Target, a single-stranded DNA-binding protein from Thermoprotei: MGKEVKIKDLKPGMDNITVKVRVLEASKPKVIQTRKGSRVISEALVGDETGRTRMTLWGRKAGSIKAGEVIRLKKAFVTAFRGVAQLNIGKQGEIVRLDDSEVVASNKIPENSPKAETSRRPYKRMPFKKFGGKGGRRE

Starting minibinder, 64 residues: QNNSGFSFMTPKERVLTAYLYDEYEELGGSASFKELTREYMRMYETGEYSEEILEDIEEAEAEQ

Backbone model:
């Protein structure tokens, strides 16, 4: 069961969390190209009574929300770049529409975003990465 | 403000985000996600990328 988390408490590396938010802005789907292939995403700004942050919607989730909606994200995960923790909803995630009253109005959502602390120790490298994007099977 | 075409991501961030997502999906949400996230945060901060990631970043930046 996923833990319900407020935006101010988001930390990079959180996985399988539940978050209840209002959508402040949402983009159209776009394609990201790398030599590993293409991915479809969209971006959004979301918030609750404790703050706001950006969110990435992956694959079939891309383009599926619009400004003003109140939603619950299930099986969300948290990443960070530029010192800010942000939300992601991927293949395993779920978006559930909620009643408008479940999250404060947009004008009551604070402008602050959750900070991401720098790593306190060197990371450990995972050697599988060299084959992760090129496994012997295509599907 | 670019509502229809808006993006928070720089080219560097787009590439790193895509690579991180691929690894996240391979893990299946395993307990090692915290270490994966820390690895990508460090890459962003230091500029020490794998050759493959660096090439994609350079290509994405040249297209801007």
């Amino acid at each position: 069961m996923g833990k319900e988390v407020k935006i101010k408490d988001l930390k990079p590396g959180m996985d399988n969390i539940t978050v209840k938010v209002r959508v402040l802005e949402a983009s159209k789907p776009k394609v990201i190209q790398t030599r590993k292939g293409s991915r479809v995403i969209s971006e959004a700004l979301v918030g609750d009574e404790t703050g706001r942050t950006r969110m990435t919607l992956w694959g079939r989730k891309a383009g599926s929300i619009k400004a003003g909606e109140v939603i619950r994200l299930k099986k969300a995960f948290v990443t960070a770049f530029r010192g800010v923790a942000q939300l992601n909803i991927g293949k395993q995630g779920e978006i559930v529409r909620l009643d408008d009253s479940e999250v404060v109005a947009s004008n009551k959502i604070p402008e602050n975003s959750p900070k991401a602390e720098t790593s306190r120790r060197p990371y450990k490298r995972m050697p599988f990465k060299k084959f992760g994007g090129k496994g012997g099977r295509r599907e | 403000q670019n509502n229809s075409g808006f993006s928070f991501m720089t080219p560097k961030e787009r590439v790193l985000t895509a690579y991180l997502y691929d690894e996240y999906e391979e893990l299946g949400g395993s307990a090692s996600f915290k270490e994966l996230t820390r690895e990508y945060m460090r890459m962003y901060e230091t500029g020490e990328y794998s050759e493959e990631i660096l090439e994609d970043i350079e290509e994405a930046e040249a297209e801007q």

The site spans target strands that expose the aromatic residues W58, F77 and F81, bordered by loops carrying P12, G13 and the basic pair R35 and K36. The binder meets it with an N-terminal loop and three helices. All structures and outcomes here are model predictions rather than experimental results. Each round makes substitutions in the template, the best design so far, and is judged against it.

## Round 1

What do T17S, K34E and T37V do together? Computed binding goes up, and this becomes the template. In helix 2, V37 keeps threonine's contacts with target P12 and G13 and adds T79, so a nonpolar side chain may suit this patch. Binder S17 still meets target W58, and E34 target G13. The pose also shifts, and no single substitution can take the credit.

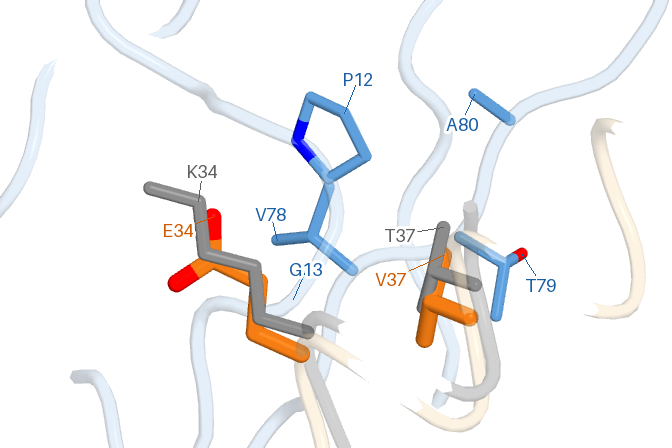
T37V and K34E near target P12, G13 and T79, with old side chains gray, new ones orange and target residues blue. Only one of the repeated predictions is pictured each time, with dashes for its possible hydrogen bonds; only those that persist from model to model count as bonds in the text.

## Round 2

How do S17N, Y21L and F33Q fare? They underperform badly in silico. In helix 1, L21 still touches target W58 and F77 but loses G90 and the hydrogen bond to K91's backbone. Binder Q33 only grazes target D15, while N17 adds target F81. Lost aromatic packing or a poorly fitting asparagine could be responsible.

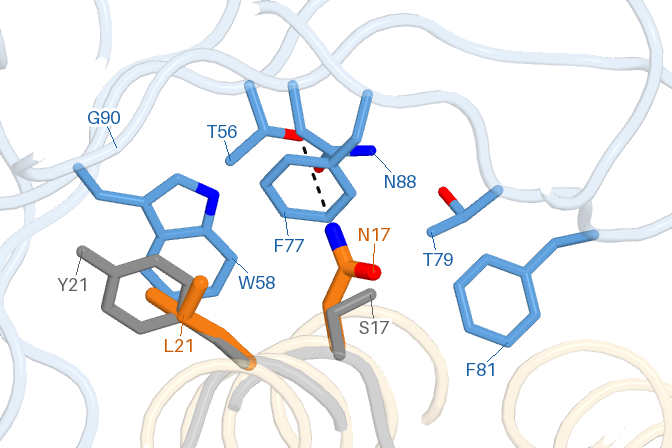
Y21L and S17N beside target W58, F77 and F81.

## Round 3

What follows from G5Y, M9L, F33A and I53M? The set is predicted to be advantageous, and all four are carried forward. In the binder's opening loop, L9 keeps the backbone hydrogen bond to target E43 and adds packing against R54 and F81, perhaps because branched leucine fits more snugly. Binder A33 retains only target D15, so a ring there seems dispensable. Binder positions 5 and 53 make no lasting contact.

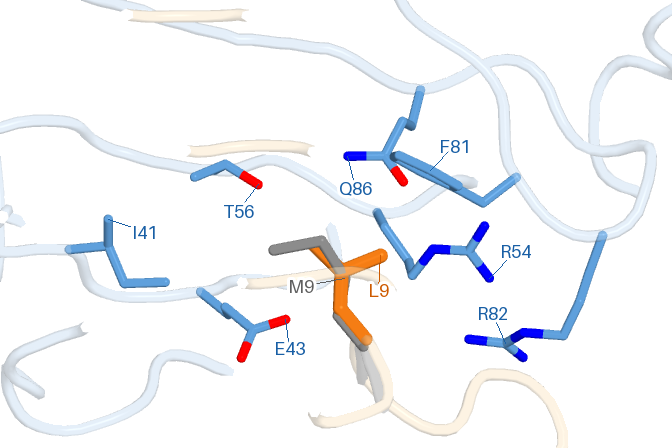
M9L among target E43, R54 and F81.

## Round 4

Suppose Y5G, L9M and V37T restore three starting residues, alongside E58R? Computed binding goes down. Binder M9 gives up target R54 and F81, which supports the case for leucine. Binder T37 touches the same residues as valine, and positions 5 and 58 stay off the target.

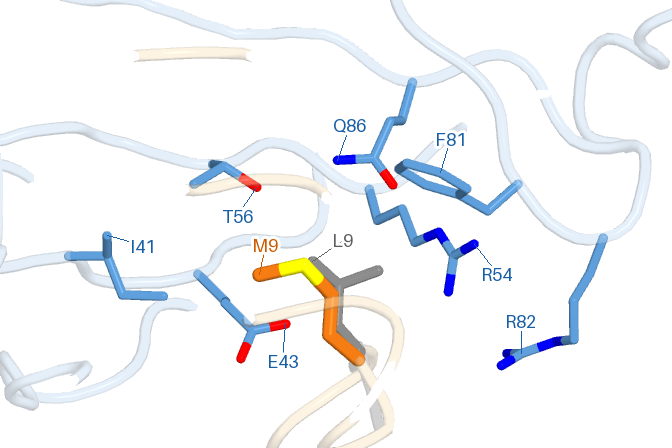
L9M among target E43, R54 and F81.

## Round 5

How does the model receive R14E, E39K and L54Q? They are predicted to be tolerated, with no gain, so the template stays. Binder position 14 lies between target K30 and E43, so either charge finds one salt bridge and one repulsion, plausibly an even trade. Binder positions 39 and 54 release target F128 and G135 at no apparent cost.

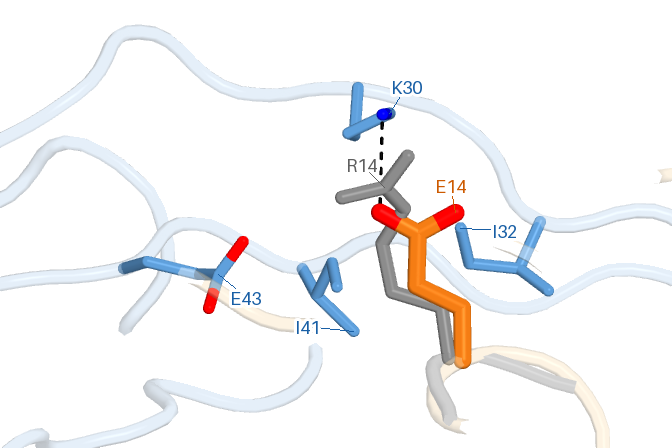
R14E near target K30 and E43.

## Round 6

What about E25D, E55D, D56M and E58N? This design is far less likely to bind, by the model. In helix 3, positions 55 and 56 lose their salt bridges to target R35, as does the unchanged E59, and M56 lacks aspartate's hydrogen bond to that arginine's backbone. Binder D25 still pairs with target R39. Breaking up the acidic cluster is the likely cause.

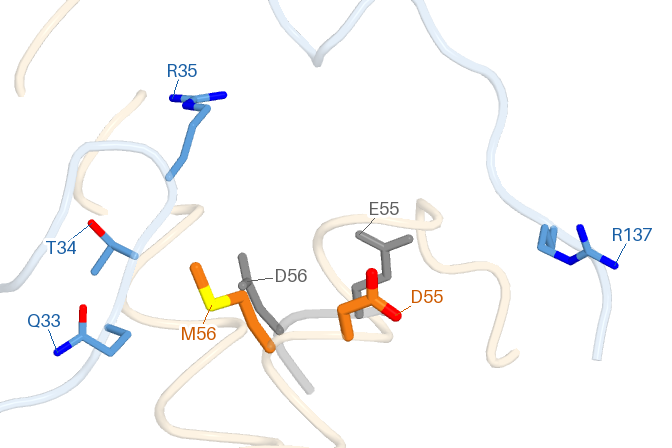
D56M and E55D beside target T34 and R35.

## Round 7

Where do E13I, L20A and E35D lead? They are predicted to be severely damaging, and the model cannot place the binder reliably. In the template, E13 pairs with target R82 and lies against F81, while binder L20 covers target T79. Binder E35 has no stable contact, so suspicion falls on the two helix 1 substitutions.

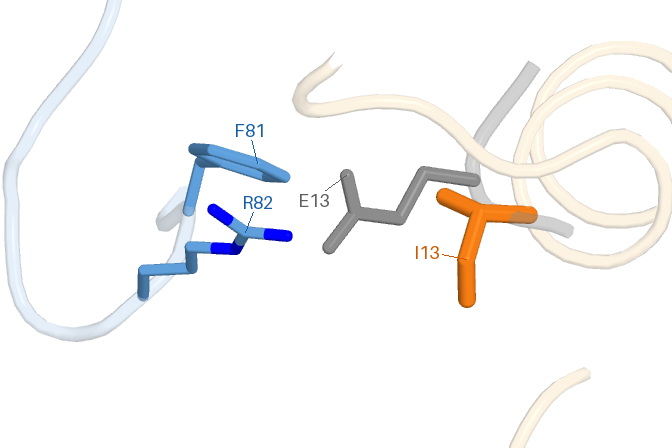
E13I with target F81 and R82.

## Round 8

Do E34R, E48Y, S50L and E58M change the picture? Together they are expected to hurt. Binder Y48, L50 and M58 settle against the target's tail at R137, F131 and R138, and binder R34 still meets target G13. The contacts explain little, though removing three acids and adding an arginine may be unwelcome on so basic a target.

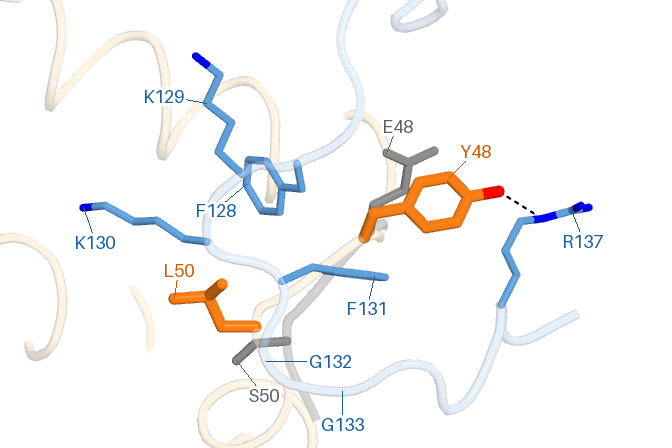
E48Y and S50L near target F131 and R137.

## Round 9

What comes of G28N, L36W, L54V and E55I? Computed binding drops steeply. Binder W36 gains target M126, F128 and F131, but I55 cannot keep glutamate's salt bridge to target R35, and binder V54 leaves target G135. Packing against the probably flexible tail seems a poor exchange for that charge pair.

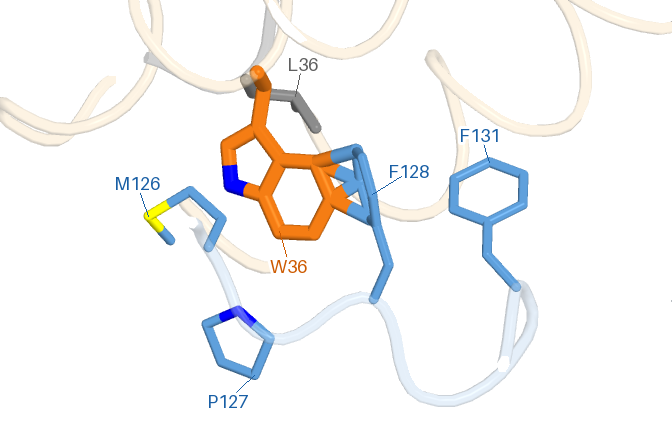
L36W with target M126, F128 and F131.

## Round 10

How do M41L, E51M and E52F compare with the template? They underperform in silico. Binder M41 rests on target P12 and A80, whereas the shorter leucine loses P12 and only brushes A80. Binder F52 stays against target R35 but forfeits the salt bridge to K36. Either loss could matter.

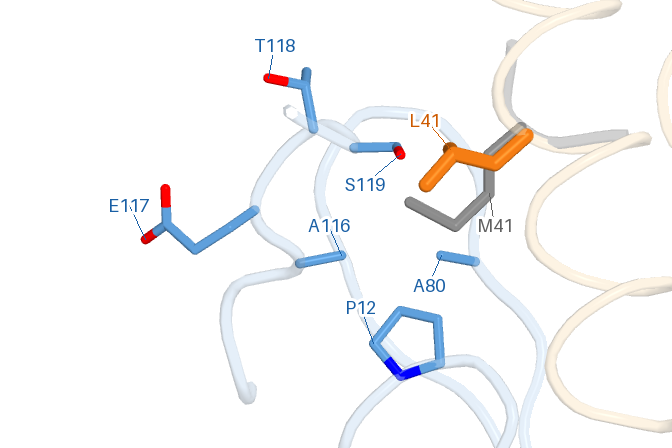
M41L near target P12, A80 and T118.

## Round 11

What happens with E13P, Y21F and Y24F? They are expected to hurt greatly, and no dependable pose emerges. The phenylalanines lack the hydroxyls of tyrosines that hydrogen-bond to target K91 and D15. Proline removes the salt bridge to target R82 and may distort helix 1. As in round 7, replacing binder E13 accompanies loss of the pose, though neither round isolates it.

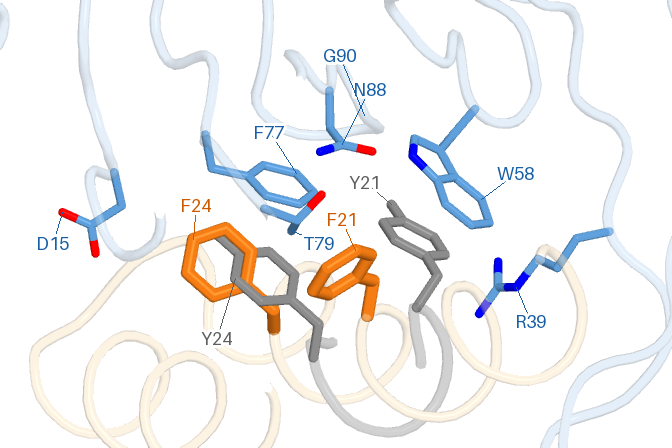
Y21F and Y24F beside target D15, W58 and F77.

## Round 12

And L9Y, E25W, E52W and E59S? Binding becomes much less likely, by the model. Binder Y9 forms hydrogen bonds to target T56 and Q86 but leaves R54 and F81 as the pose moves. The other three substitutions erase salt bridges to target R39, K36 and R35, which probably outweighs the new bonds.

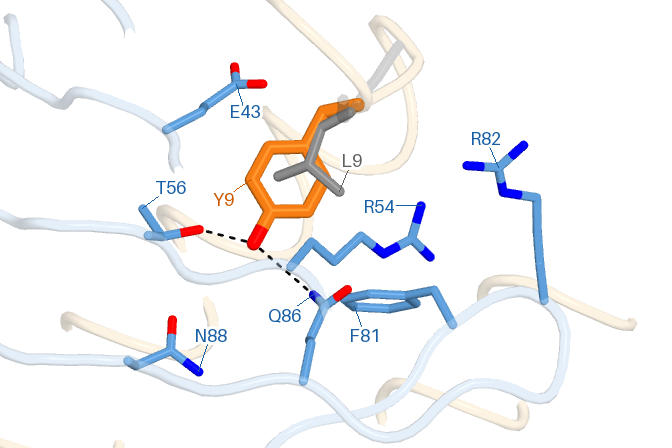
L9Y among target E43, T56 and Q86.

## Round 13

What is the effect of Y21H, E25Q and G29N? Computed binding holds about level, and the template is kept. Binder H21 retains target W58 and F77 without tyrosine's hydrogen bond, and binder Q25 drops the salt bridge to target R39. Neither bond appears essential, so a modest ring may be what counts at position 21.

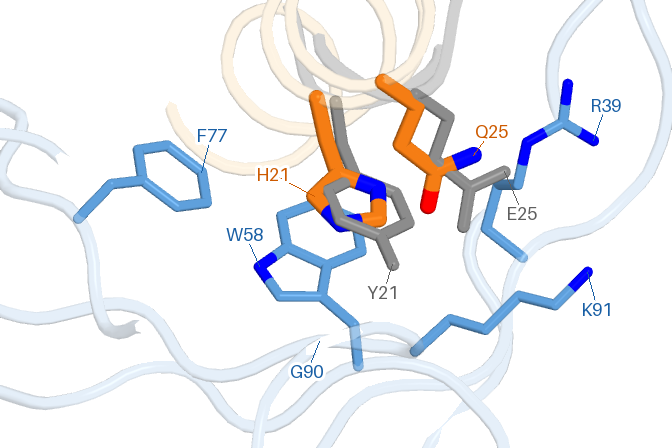
Y21H and E25Q near target R39, W58 and F77.

## Round 14

How do Y5G, A31G, L54Q and E58R turn out? The model predicts they are tolerated, without displacing the template. Binder G31 gains a backbone hydrogen bond to target D15, while binder Q54 merely skims the target's tail. Y5G and E58R again make no steady contact, which points to L9M or V37T as the trouble in round 4.

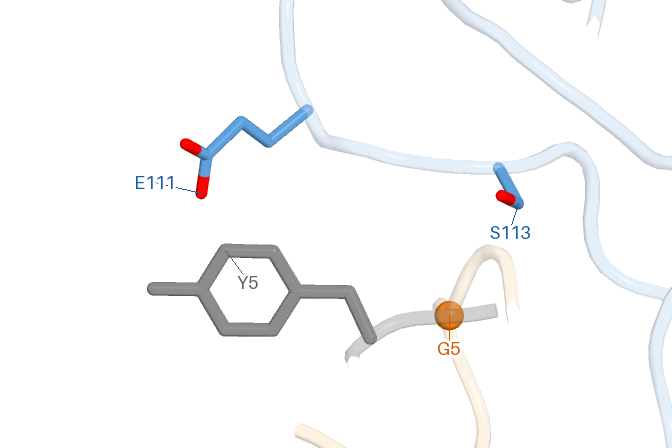
Y5G with target E111 and S113.

## Round 15

What do S30R, E39F and M41H bring? The trio is predicted to be highly damaging. Binder H41 leaves target P12 and A80 for T118, binder F39 spreads over the target's tail, and binder R30 finds no partner. Read with round 10, this suggests that methionine's long, nonpolar reach suits position 41.

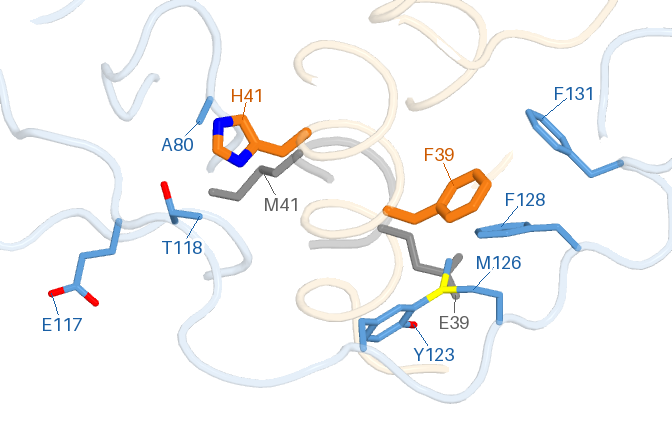
M41H and E39F near target A80, T118 and F128.

## Round 16

Where do Y21W, E34M, E45A and E58D leave the design? It underperforms in silico. Binder W21 touches only target W58, perhaps being too bulky to reach F77 as tyrosine and histidine do. Binder A45 loses target T118 and S119, and a new salt bridge from binder D58 to target R138 evidently does not compensate.

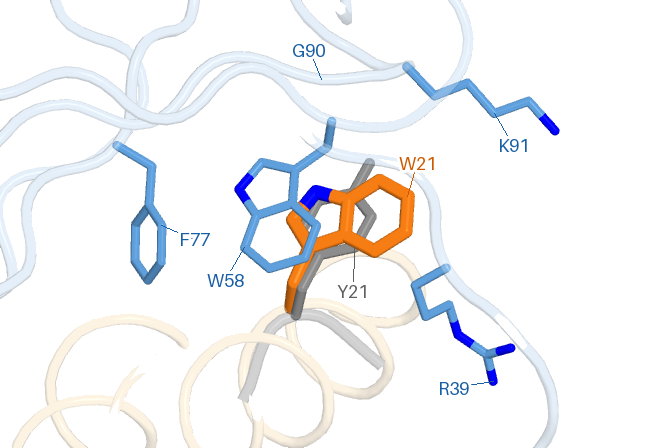
Y21W beside target W58 and F77.

## Round 17

What results from A18K, E34S and E55Y? Computed binding falls sharply. The binder's small A18 sits against target W58, whereas lysine reaches to target Q33 and T34, and the pose shifts. Binder Y55 also loses the salt bridge to target R35, and binder S34 trades target G13 for D15. Crowding at position 18 and the missing acid at 55 are both plausible causes.

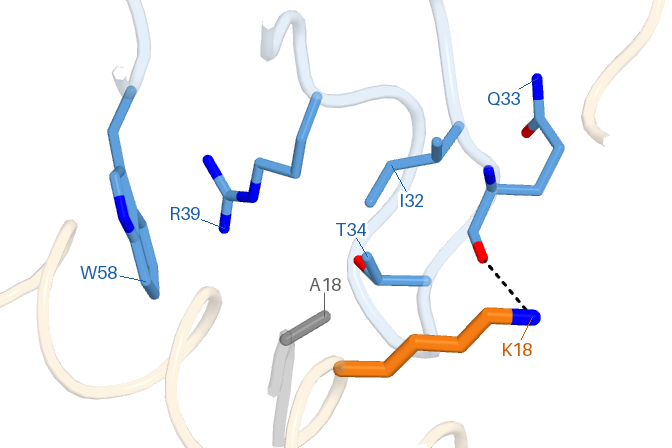
A18K near target Q33, T34 and W58.

## The best design

The round 3 template is the overall best. It carries G5Y, M9L, T17S, F33A, K34E, T37V and I53M, has a confidently predicted interface, and far outperforms the start in silico.

Its sequence: QNNSYFSFLTPKERVLSAYLYDEYEELGGSASAEELVREYMRMYETGEYSEEMLEDIEEAEAEQ

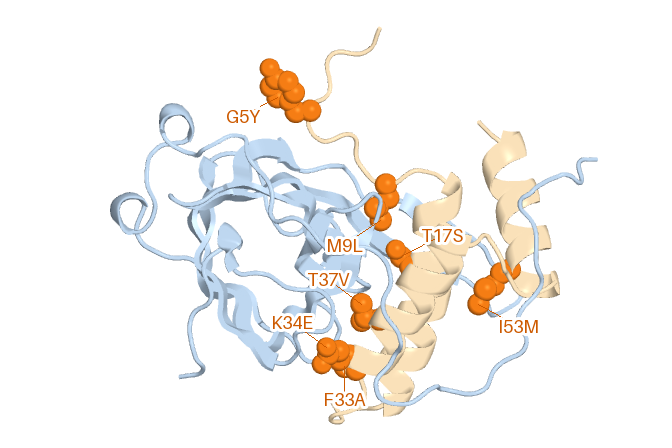
The final complex, with the target pale blue, the binder pale orange and side chains that differ from the start as orange spheres.

## What this target wants

Since substitutions always come in groups, these preferences are inferences. The predictions favor nonpolar packing from binder L9 onto target R54 and F81, and from binder L20, V37 and M41 onto the patch formed by target P12, T79 and A80. Against target W58, they favor small residues at binder positions 17 and 18 and tyrosine at 21, where histidine is tolerated.

They also favor acids facing the target's basic loops: binder E13 for target R82, and binder E52, E55, D56 and E59 for target R35 and K36. Designs fare worse in the model when they strip those acids, replace binder M41, or enlarge positions 18 or 21, and extra packing on the target's tail does not rescue them.